Mutating a helical minibinder against an SRPBCC domain protein

An arginine, the second of an adjacent pair on a helix, lies at the heart of this site on an SRPBCC domain-containing protein from Streptomycetaceae. Around it are further arginines, aromatic loops and a patch rich in alanine. The binder, 84 residues long, lays two helices across this surface.

Target sequence: MTVTHPWPWPPAHQPDRSALAVHNDVTTDLSPHDLWPVLLAAANWPTWYANARHVVLPPGQRHLALGTTFTWTTFHLRIESTVRECVPESRLAWDGRALGAAGYHRWALHPTAGGGTHLVTEEVQHGPAARLAAPAMRRALQRRHQIWLEGLVRHTRRNLA

Starting binder: MKKKKKYYDDDDDYDDDYDDDYEQYLKDKLLNKLDYLETLADFLKEYKKYKKKSPNNNSEYDEAAKKLLKILKIYMKNFIKEFQ

A model of the two together, with the target as the first chain:
């Protein structure tokens, strides 16, 4: 069953008022059902996405869930992130803080007519450090997030084989 | 799970996608190292522009620059270790 409705950004994380905003996407024949658990298994990201390292979830927890606070290293920064939105097989979002910057990252899994997925990941950042670093960080985010999206697809396909 | 996949013959029911995934992971590791160098260079360029436009020092931006420089010093040290 397809649900369509606006997905507003939080008031504090509006793209047009942020120091940077990036958007990446890919379309795949893999279903949202197949992609979702691989995305949620954040402790496993480092095995297929090198820009995620030392991902630590709460004790005994293997998958991200609404309200999960996790720490991880990405872009050579130690980040604390909290999941703010989690709609199964559809939407996942977290905020994050690092020294001098704050951000919001969201994923959307849109079913396609053939049973596949249009997979989208987006991030905004703000704060004085984000404004100073925005040109370099925008380029790096764009490149790394495309790798992340395509890595999710490839790793999911390999798990199903 | 924690182990990285390698290109070799340990797959019983594999297809060519396993080999492609490992190759892309290796490329991702290289891009990590290159992006680290680019980020440092671009930060230095943007800080120089900031100081040129704000010679009377805005403490908010100077504090942000101090924090970014501390972070970049840590990354330089870690980058050197990765090549040893």
């Amino acid at each position: 069953m397809t649900v369509t409705h606006p997905w507003p950004w939080p008031p504090a994380h509006q793209p047009d008022r942020s120091a940077l905003a990036v958007h990446n996407d890919v379309t795949t024949d893999l279903s949202p059902h197949d992609l979702w658990p691989v995305l949620l298994a954040a402790a496993n990201w480092p095995t297929w996405y090198a820009n995620a390292r030392h991902v630590v979830l709460p004790p005994g927890q293997r998958h991200l869930a609404l309200g999960t606070t996790f720490t991880w290293t990405t872009f050579h920064l130690r980040i604390e992130s909290t999941v703010r939105e989690c709609v199964p097989e559809s939407r996942l979002a977290w905020d994050g803080r690092a020294l001098g910057a704050a951000g919001y990252h969201r994923w959307a899994l849109h079913p396609t007519a053939g049973g596949g997925t249009h997979l989208v990941t987006e991030e905004v950042q703000h704060g004085p450090a984000a404004r100073l670093a925005a040109p370099a960080m925008r380029r790096a985010l764009q490149r790394r997030h495309q790798i992340w999206l395509e890595g999710l697809v490839r790793h999911t396909r390999r798990n199903l084989a | 799970m924690k182990k990285k996949k390698k290109y070799y013959d340990d797959d019983d029911d594999y297809d060519d996608d396993y080999d492609d995934d490992y190759e892309q992971y290796l490329k991702d590791k290289l891009l990590n190292k290159l992006d680290y160098l680019e980020t440092l260079a671009d930060f230095l360029k943007e800080y120089k522009k900031y100081k040129k436009k704000s010679p009377n020092n805005n403490s908010e931006y100077d504090e942000a620059a101090k924090k970014l420089l501390k972070i970049l010093k840590i990354y330089m040290k870690n980058f050197i270790k990765e090549f040893q």

All structures and outcomes here come from computation, not from an assay. Each trial mutates the binder and is compared with the current lead, initially the starting design.

Trial 1. Through E60G, predicted affinity for the target falls. Glu60, on the second helix, rests against target Pro128 and forms a salt bridge with Arg131. Glycine can do neither and may loosen the helix; the variant has no reliable modelled placement.

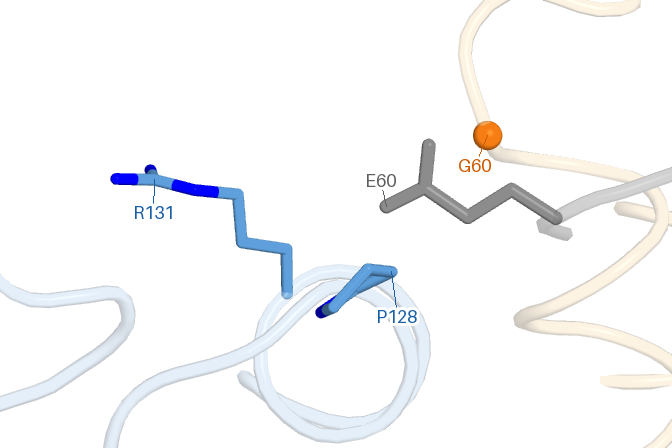
E60G beside target Pro128 and Arg131, with the old side chain in gray, the new residue in orange and target residues in blue. Only one of the repeated predictions is pictured each time, with dashes for its possible hydrogen bonds; the text follows the consensus of the predictions, so the two can differ.

Trial 2. The combination D17A/Y25K/F43Q is predicted to reduce affinity. On the first helix, Asp17 hydrogen-bonds to target Arg158 through backbone, Tyr25 lies against Trp48 and Ala50, and Phe43 meets Leu132. Trading aromatic rings for polar chains plausibly costs hydrophobic contact, but no dependable complex emerges to show this.

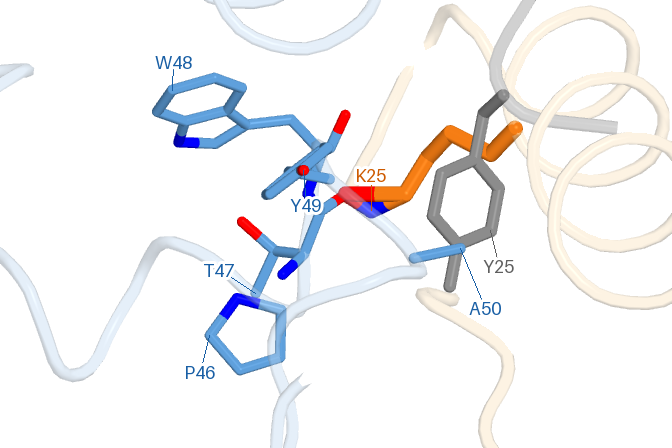
Y25K beside the target loop from Pro46 to Ala50.

Trial 3. D28W sends predicted binding down relative to the current lead. Asp28 hydrogen-bonds to the backbone of target Ala50 and nestles against Ala50 and Ile147. Tryptophan lacks the carboxylate and is probably too bulky here, although its placement is uncertain.

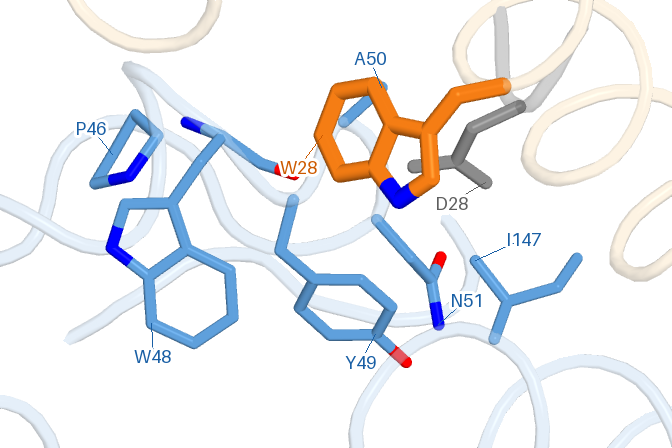
D28W laid onto the earlier design's pose, near target Ala50 and Ile147.

Trial 4. The Y36Q variant is predicted to bind about as well as the current lead. Glutamine keeps the tyrosine's contact with target His76, reaches Phe75 and hydrogen-bonds to Asn51, while contacts elsewhere both form and lapse. The ring appears dispensable, but the mutation is not carried forward.

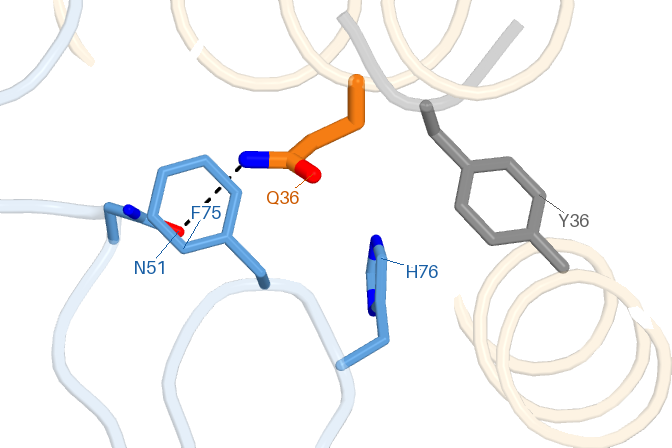
Y36Q with target Asn51, Phe75 and His76.

Trial 5. With E38T/E60A/L68F, computed binding comes out weaker. The mutations remove the salt bridges from Glu38 to target Arg139 and Arg143 and from Glu60 to Arg131, and enlarge Leu68 where it meets Ala129 and Leu132. Lost charge pairing or crowding could be responsible; the model settles on no clear arrangement.

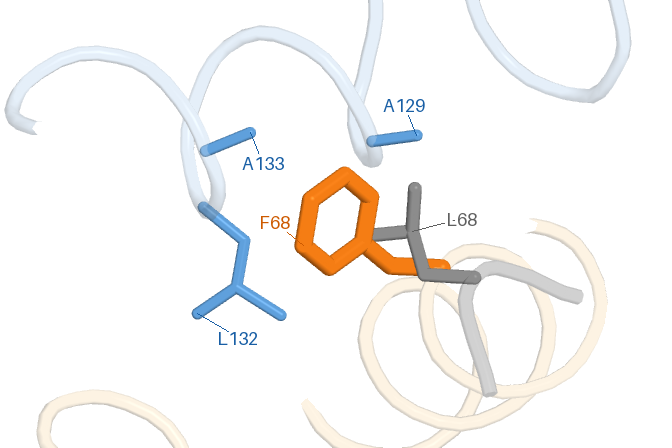
L68F with target Ala129, Leu132 and Ala133.

Trial 6. For D11E/Y18L/Y47D, predicted binding is lower. Of the original residues only Tyr18 holds a steady contact, against target Arg158; Asp11 lies in a loop and Tyr47 on the first helix. Losing the ring beside the arginine may matter, but the variant cannot be placed with confidence.

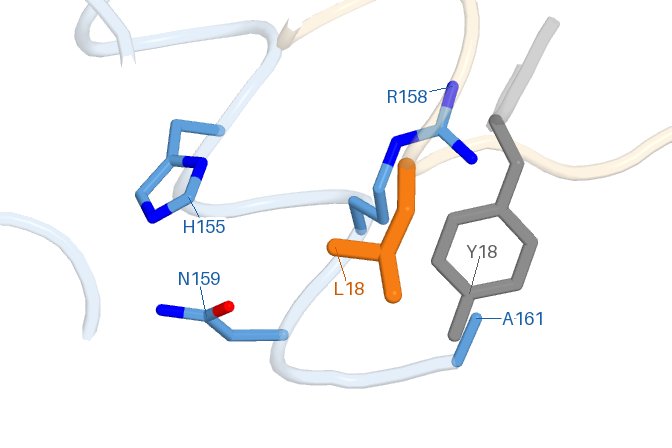
Y18L laid onto the earlier design's pose, near target His155 and Arg158.

Trial 7. Through L31E, predicted affinity rises sharply, and the variant becomes the current lead. Both leucine and glutamate merely graze target Arg144 and Ile147, so direct contacts do not explain the gain. A negative charge probably suits the neighbourhood of Arg143 and Arg144. Elsewhere, binder Tyr25 gains contact with target Tyr49, and Glu82 a hydrogen bond to His76.

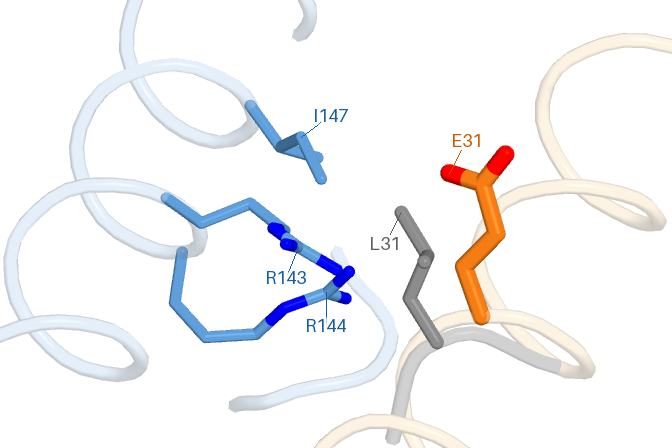
L31E with target Arg143, Arg144 and Ile147.

Trial 8. D21E/Y36P/F43V is predicted to reduce affinity severely. In the lead, Asp21 pairs with target Arg154, Tyr36 touches His76, and Phe43 covers Ala133, Ala136 and Met137. Proline within a helix is a likely culprit, though the longer acid and smaller hydrophobic residue may contribute. No credible complex is obtained.

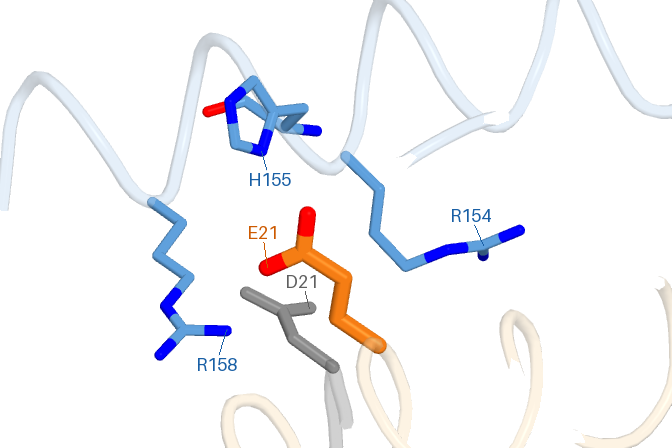
D21E with target Arg154, His155 and Arg158.

Trial 9. N32H/T39L/E46L moves predicted binding up, and all three mutations enter the current lead. His32 keeps the asparagine's neighbours, adds target His76, and hydrogen-bonds to Asn51 instead of Arg144. Leu39 settles onto Ala136 and Met137, which threonine only brushed, and Leu46 adds Ala133 to the existing Pro135 contact. Leucines suit this nonpolar patch, although the credit cannot be divided.

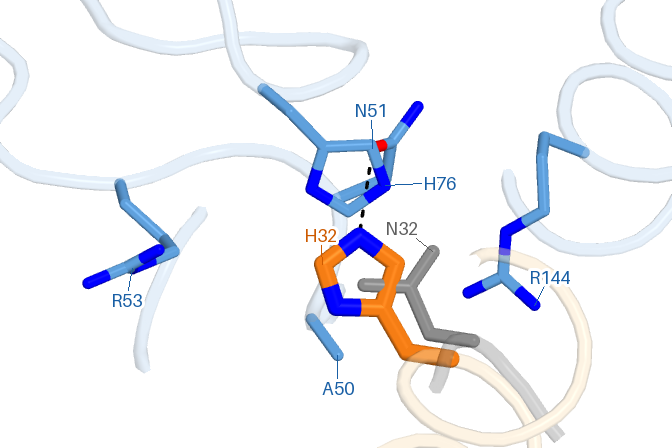
N32H with target Ala50, Asn51, Arg53, His76 and Arg144.

Trial 10. The D28V/Y36F/E82K variant is predicted to bind far more loosely. Val28 gives up the hydrogen bond to the target's Ala50 backbone and a salt bridge with Arg144. Lys82 loses the glutamate's bonds to Arg53 and His76, while Phe36 still touches His76. The two lost acids are the likelier cause.

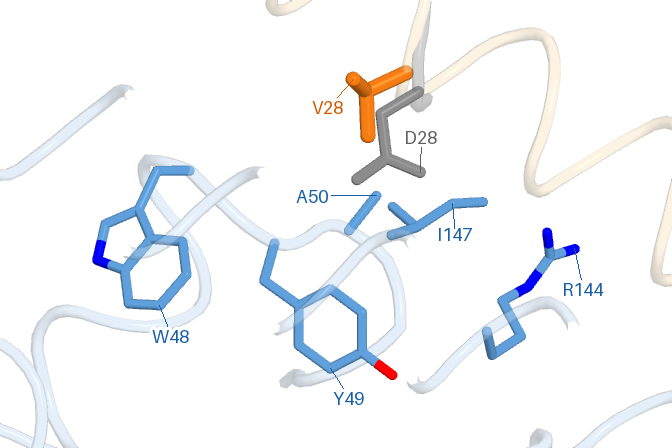
D28V with target Ala50, Arg144 and Ile147.

Trial 11. With Y25F/A64G/A65I, computed binding comes out stronger, and this variant takes over as the current lead. Phe25 loses the hydrogen bond to the backbone of target Pro46 but still lies along Thr47 to Ala50, suggesting that the ring matters more than the hydroxyl. Gly64 relaxes the alanine's contact with Leu132, which Ile65 just reaches. These contacts offer no clear reason for the improvement.

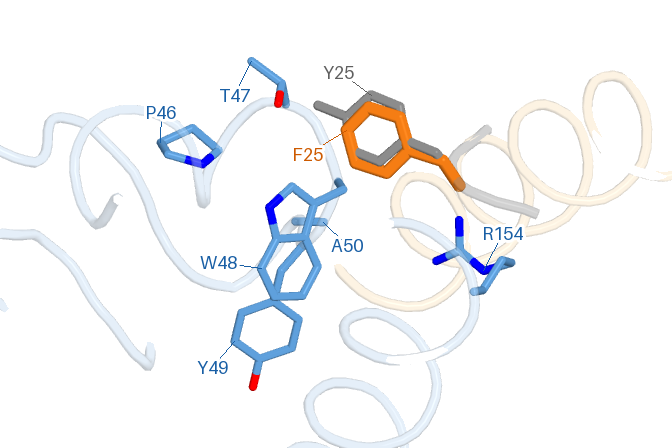
Y25F with target Pro46 to Ala50 and Arg154.

Trial 12. For Y14T/Q24A/Y75I, predicted binding is lower. Thr14 and Ala24 still meet target Ala161 and Arg154, respectively. Ile75 retains Leu77 but loses the tyrosine's contact with His76 and its hydrogen bond to the backbone of target Phe75, the most evident cost.

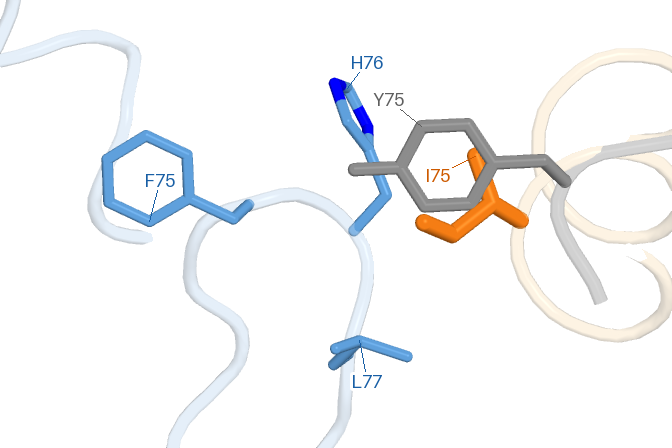
Y75I with target Phe75, His76 and Leu77.

Trial 13. Through E31T/H32E/G64F, predicted affinity falls. Thr31 hydrogen-bonds to target Arg144, Glu32 trades the Asn51 hydrogen bond for bonds to Arg53 and His76, and Phe64 presses against Pro128 and Leu132. Despite these additions, losing the charge at 31 may hurt. Bulk at 64 may also displace the second helix, since binder Glu60 leaves Pro128 and Ile71 leaves Leu77.

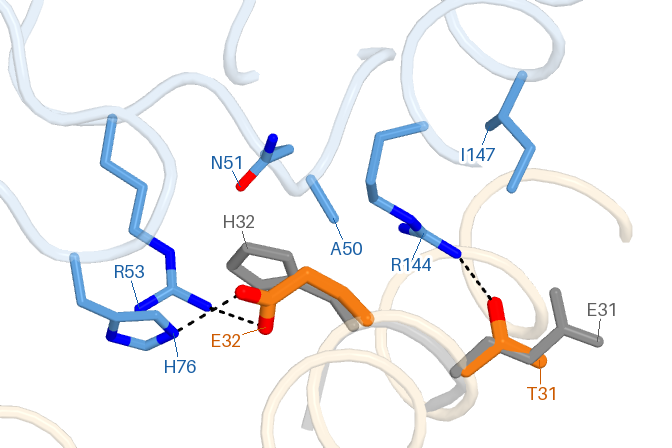
H32E and E31T with target Asn51, Arg53, His76 and Arg144.

Trial 14. H32Q/E38Y/D42Y is predicted to reduce affinity. Gln32 hydrogen-bonds to target Asn51, Arg53 and His76. Both tyrosines find contacts around Ala136, and Tyr42 bonds to the Leu132 backbone, but the former salt bridges to Arg139 and Arg143 disappear. The new contacts apparently do not repay the lost charge pairing.

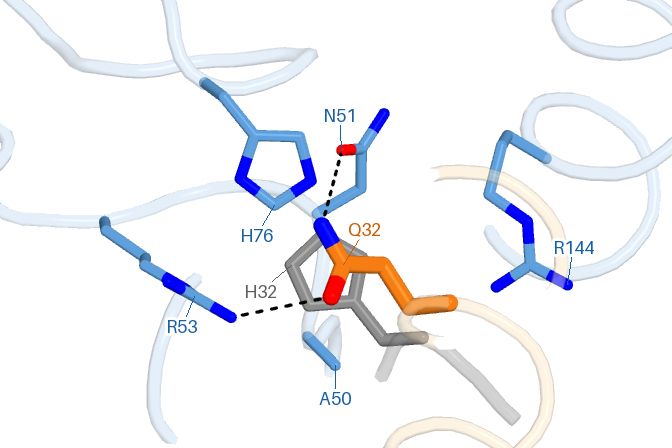
H32Q with target Asn51, Arg53 and His76.

Trial 15. Y61K/G64Q/E82R drives predicted binding far down. Lys61 abandons the tyrosine's contact with target Leu132, and Arg82 loses the bonds to Arg53 and His76. Gln64 meets Pro128 and Leu132, with the same losses at binder Glu60 and Ile71 that accompanied Phe64. Added positive charge probably also clashes with this basic surface.

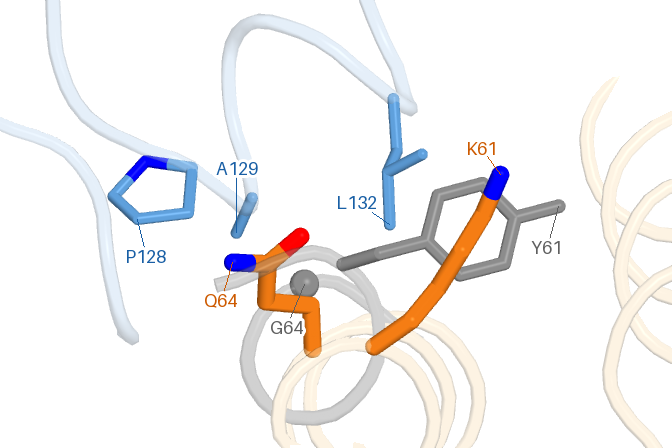
G64Q and Y61K with target Pro128, Ala129 and Leu132.

Trial 16. The D20N/Y36N/E60H variant is predicted to bind much like the current lead, which is retained. Position 20 remains marginal to target Arg154, and Asn36 adds a hydrogen bond to His76. His60 only skims Pro128 and loses the Arg131 salt bridge, so that bridge seems expendable here, unless the other mutations compensate.

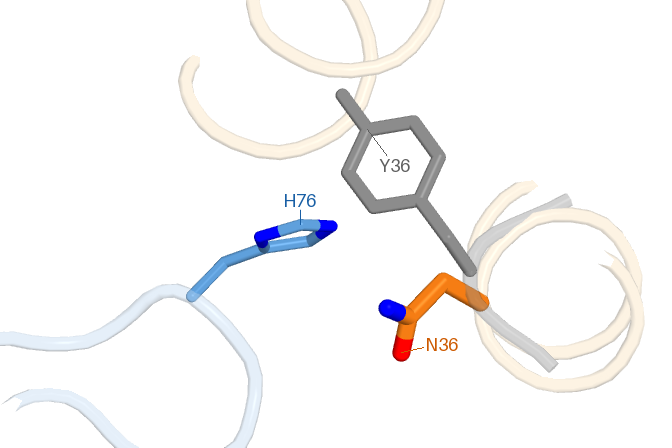
Y36N with target His76.

Trial 17. With Y14L/D20Y/Y75A, computed binding comes out weaker. Leu14 loses target Ala161, while Tyr20 gains contact with Arg154. Ala75, like isoleucine, keeps Leu77 but loses His76 and the bond to the target's Phe75 backbone. This again points to Tyr75, although Tyr14 is replaced in both trials too.

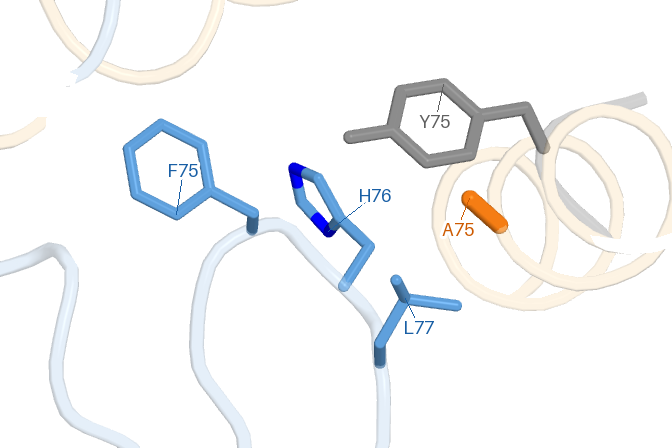
Y75A with target Phe75, His76 and Leu77.

The best design is the lead from trial 11, carrying Y25F/L31E/N32H/T39L/E46L/A64G/A65I. Its interface is modelled with confidence, and it is predicted to bind far better than the start.

Final binder: MKKKKKYYDDDDDYDDDYDDDYEQFLKDKLEHKLDYLELLADFLKLYKKYKKKSPNNNSEYDEGIKKLLKILKIYMKNFIKEFQ

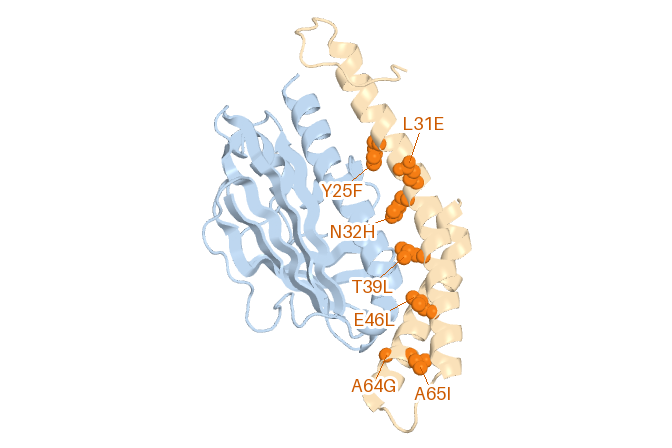
The final complex, with the target in pale blue, the binder in pale orange and side chains that differ from the start as orange spheres.

The predictions favor a binder that answers the target's arginines with acids. The clearest evidence from single mutations supports Glu31, near target Arg143 and Arg144, and Asp28, which also bonds to the Ala50 backbone. On less direct evidence, binder Asp21 serves Arg154 and Arg158, Asp35, Glu38 and Asp42 serve the stretch from Arg139 to Arg144, and Glu82 serves Arg53 and His76.

Between these charges, the favored binder has an aromatic ring at 25 along the target's Trp48 loop, histidine at 32 beside Asn51, and tyrosine at 75 against His76 and Leu77. Hydrophobic residues at 39, 43 and 46 face the patch around target Ala136, and position 64 stays small. Position 36 accepts polar amides. The predictions argue against tryptophan or valine at 28, positive charge at 82, glycine at 60, proline within the first helix, and exchanging the acids at 38 and 42 for bulk. Most of these preferences rest on combined mutations and remain inferences.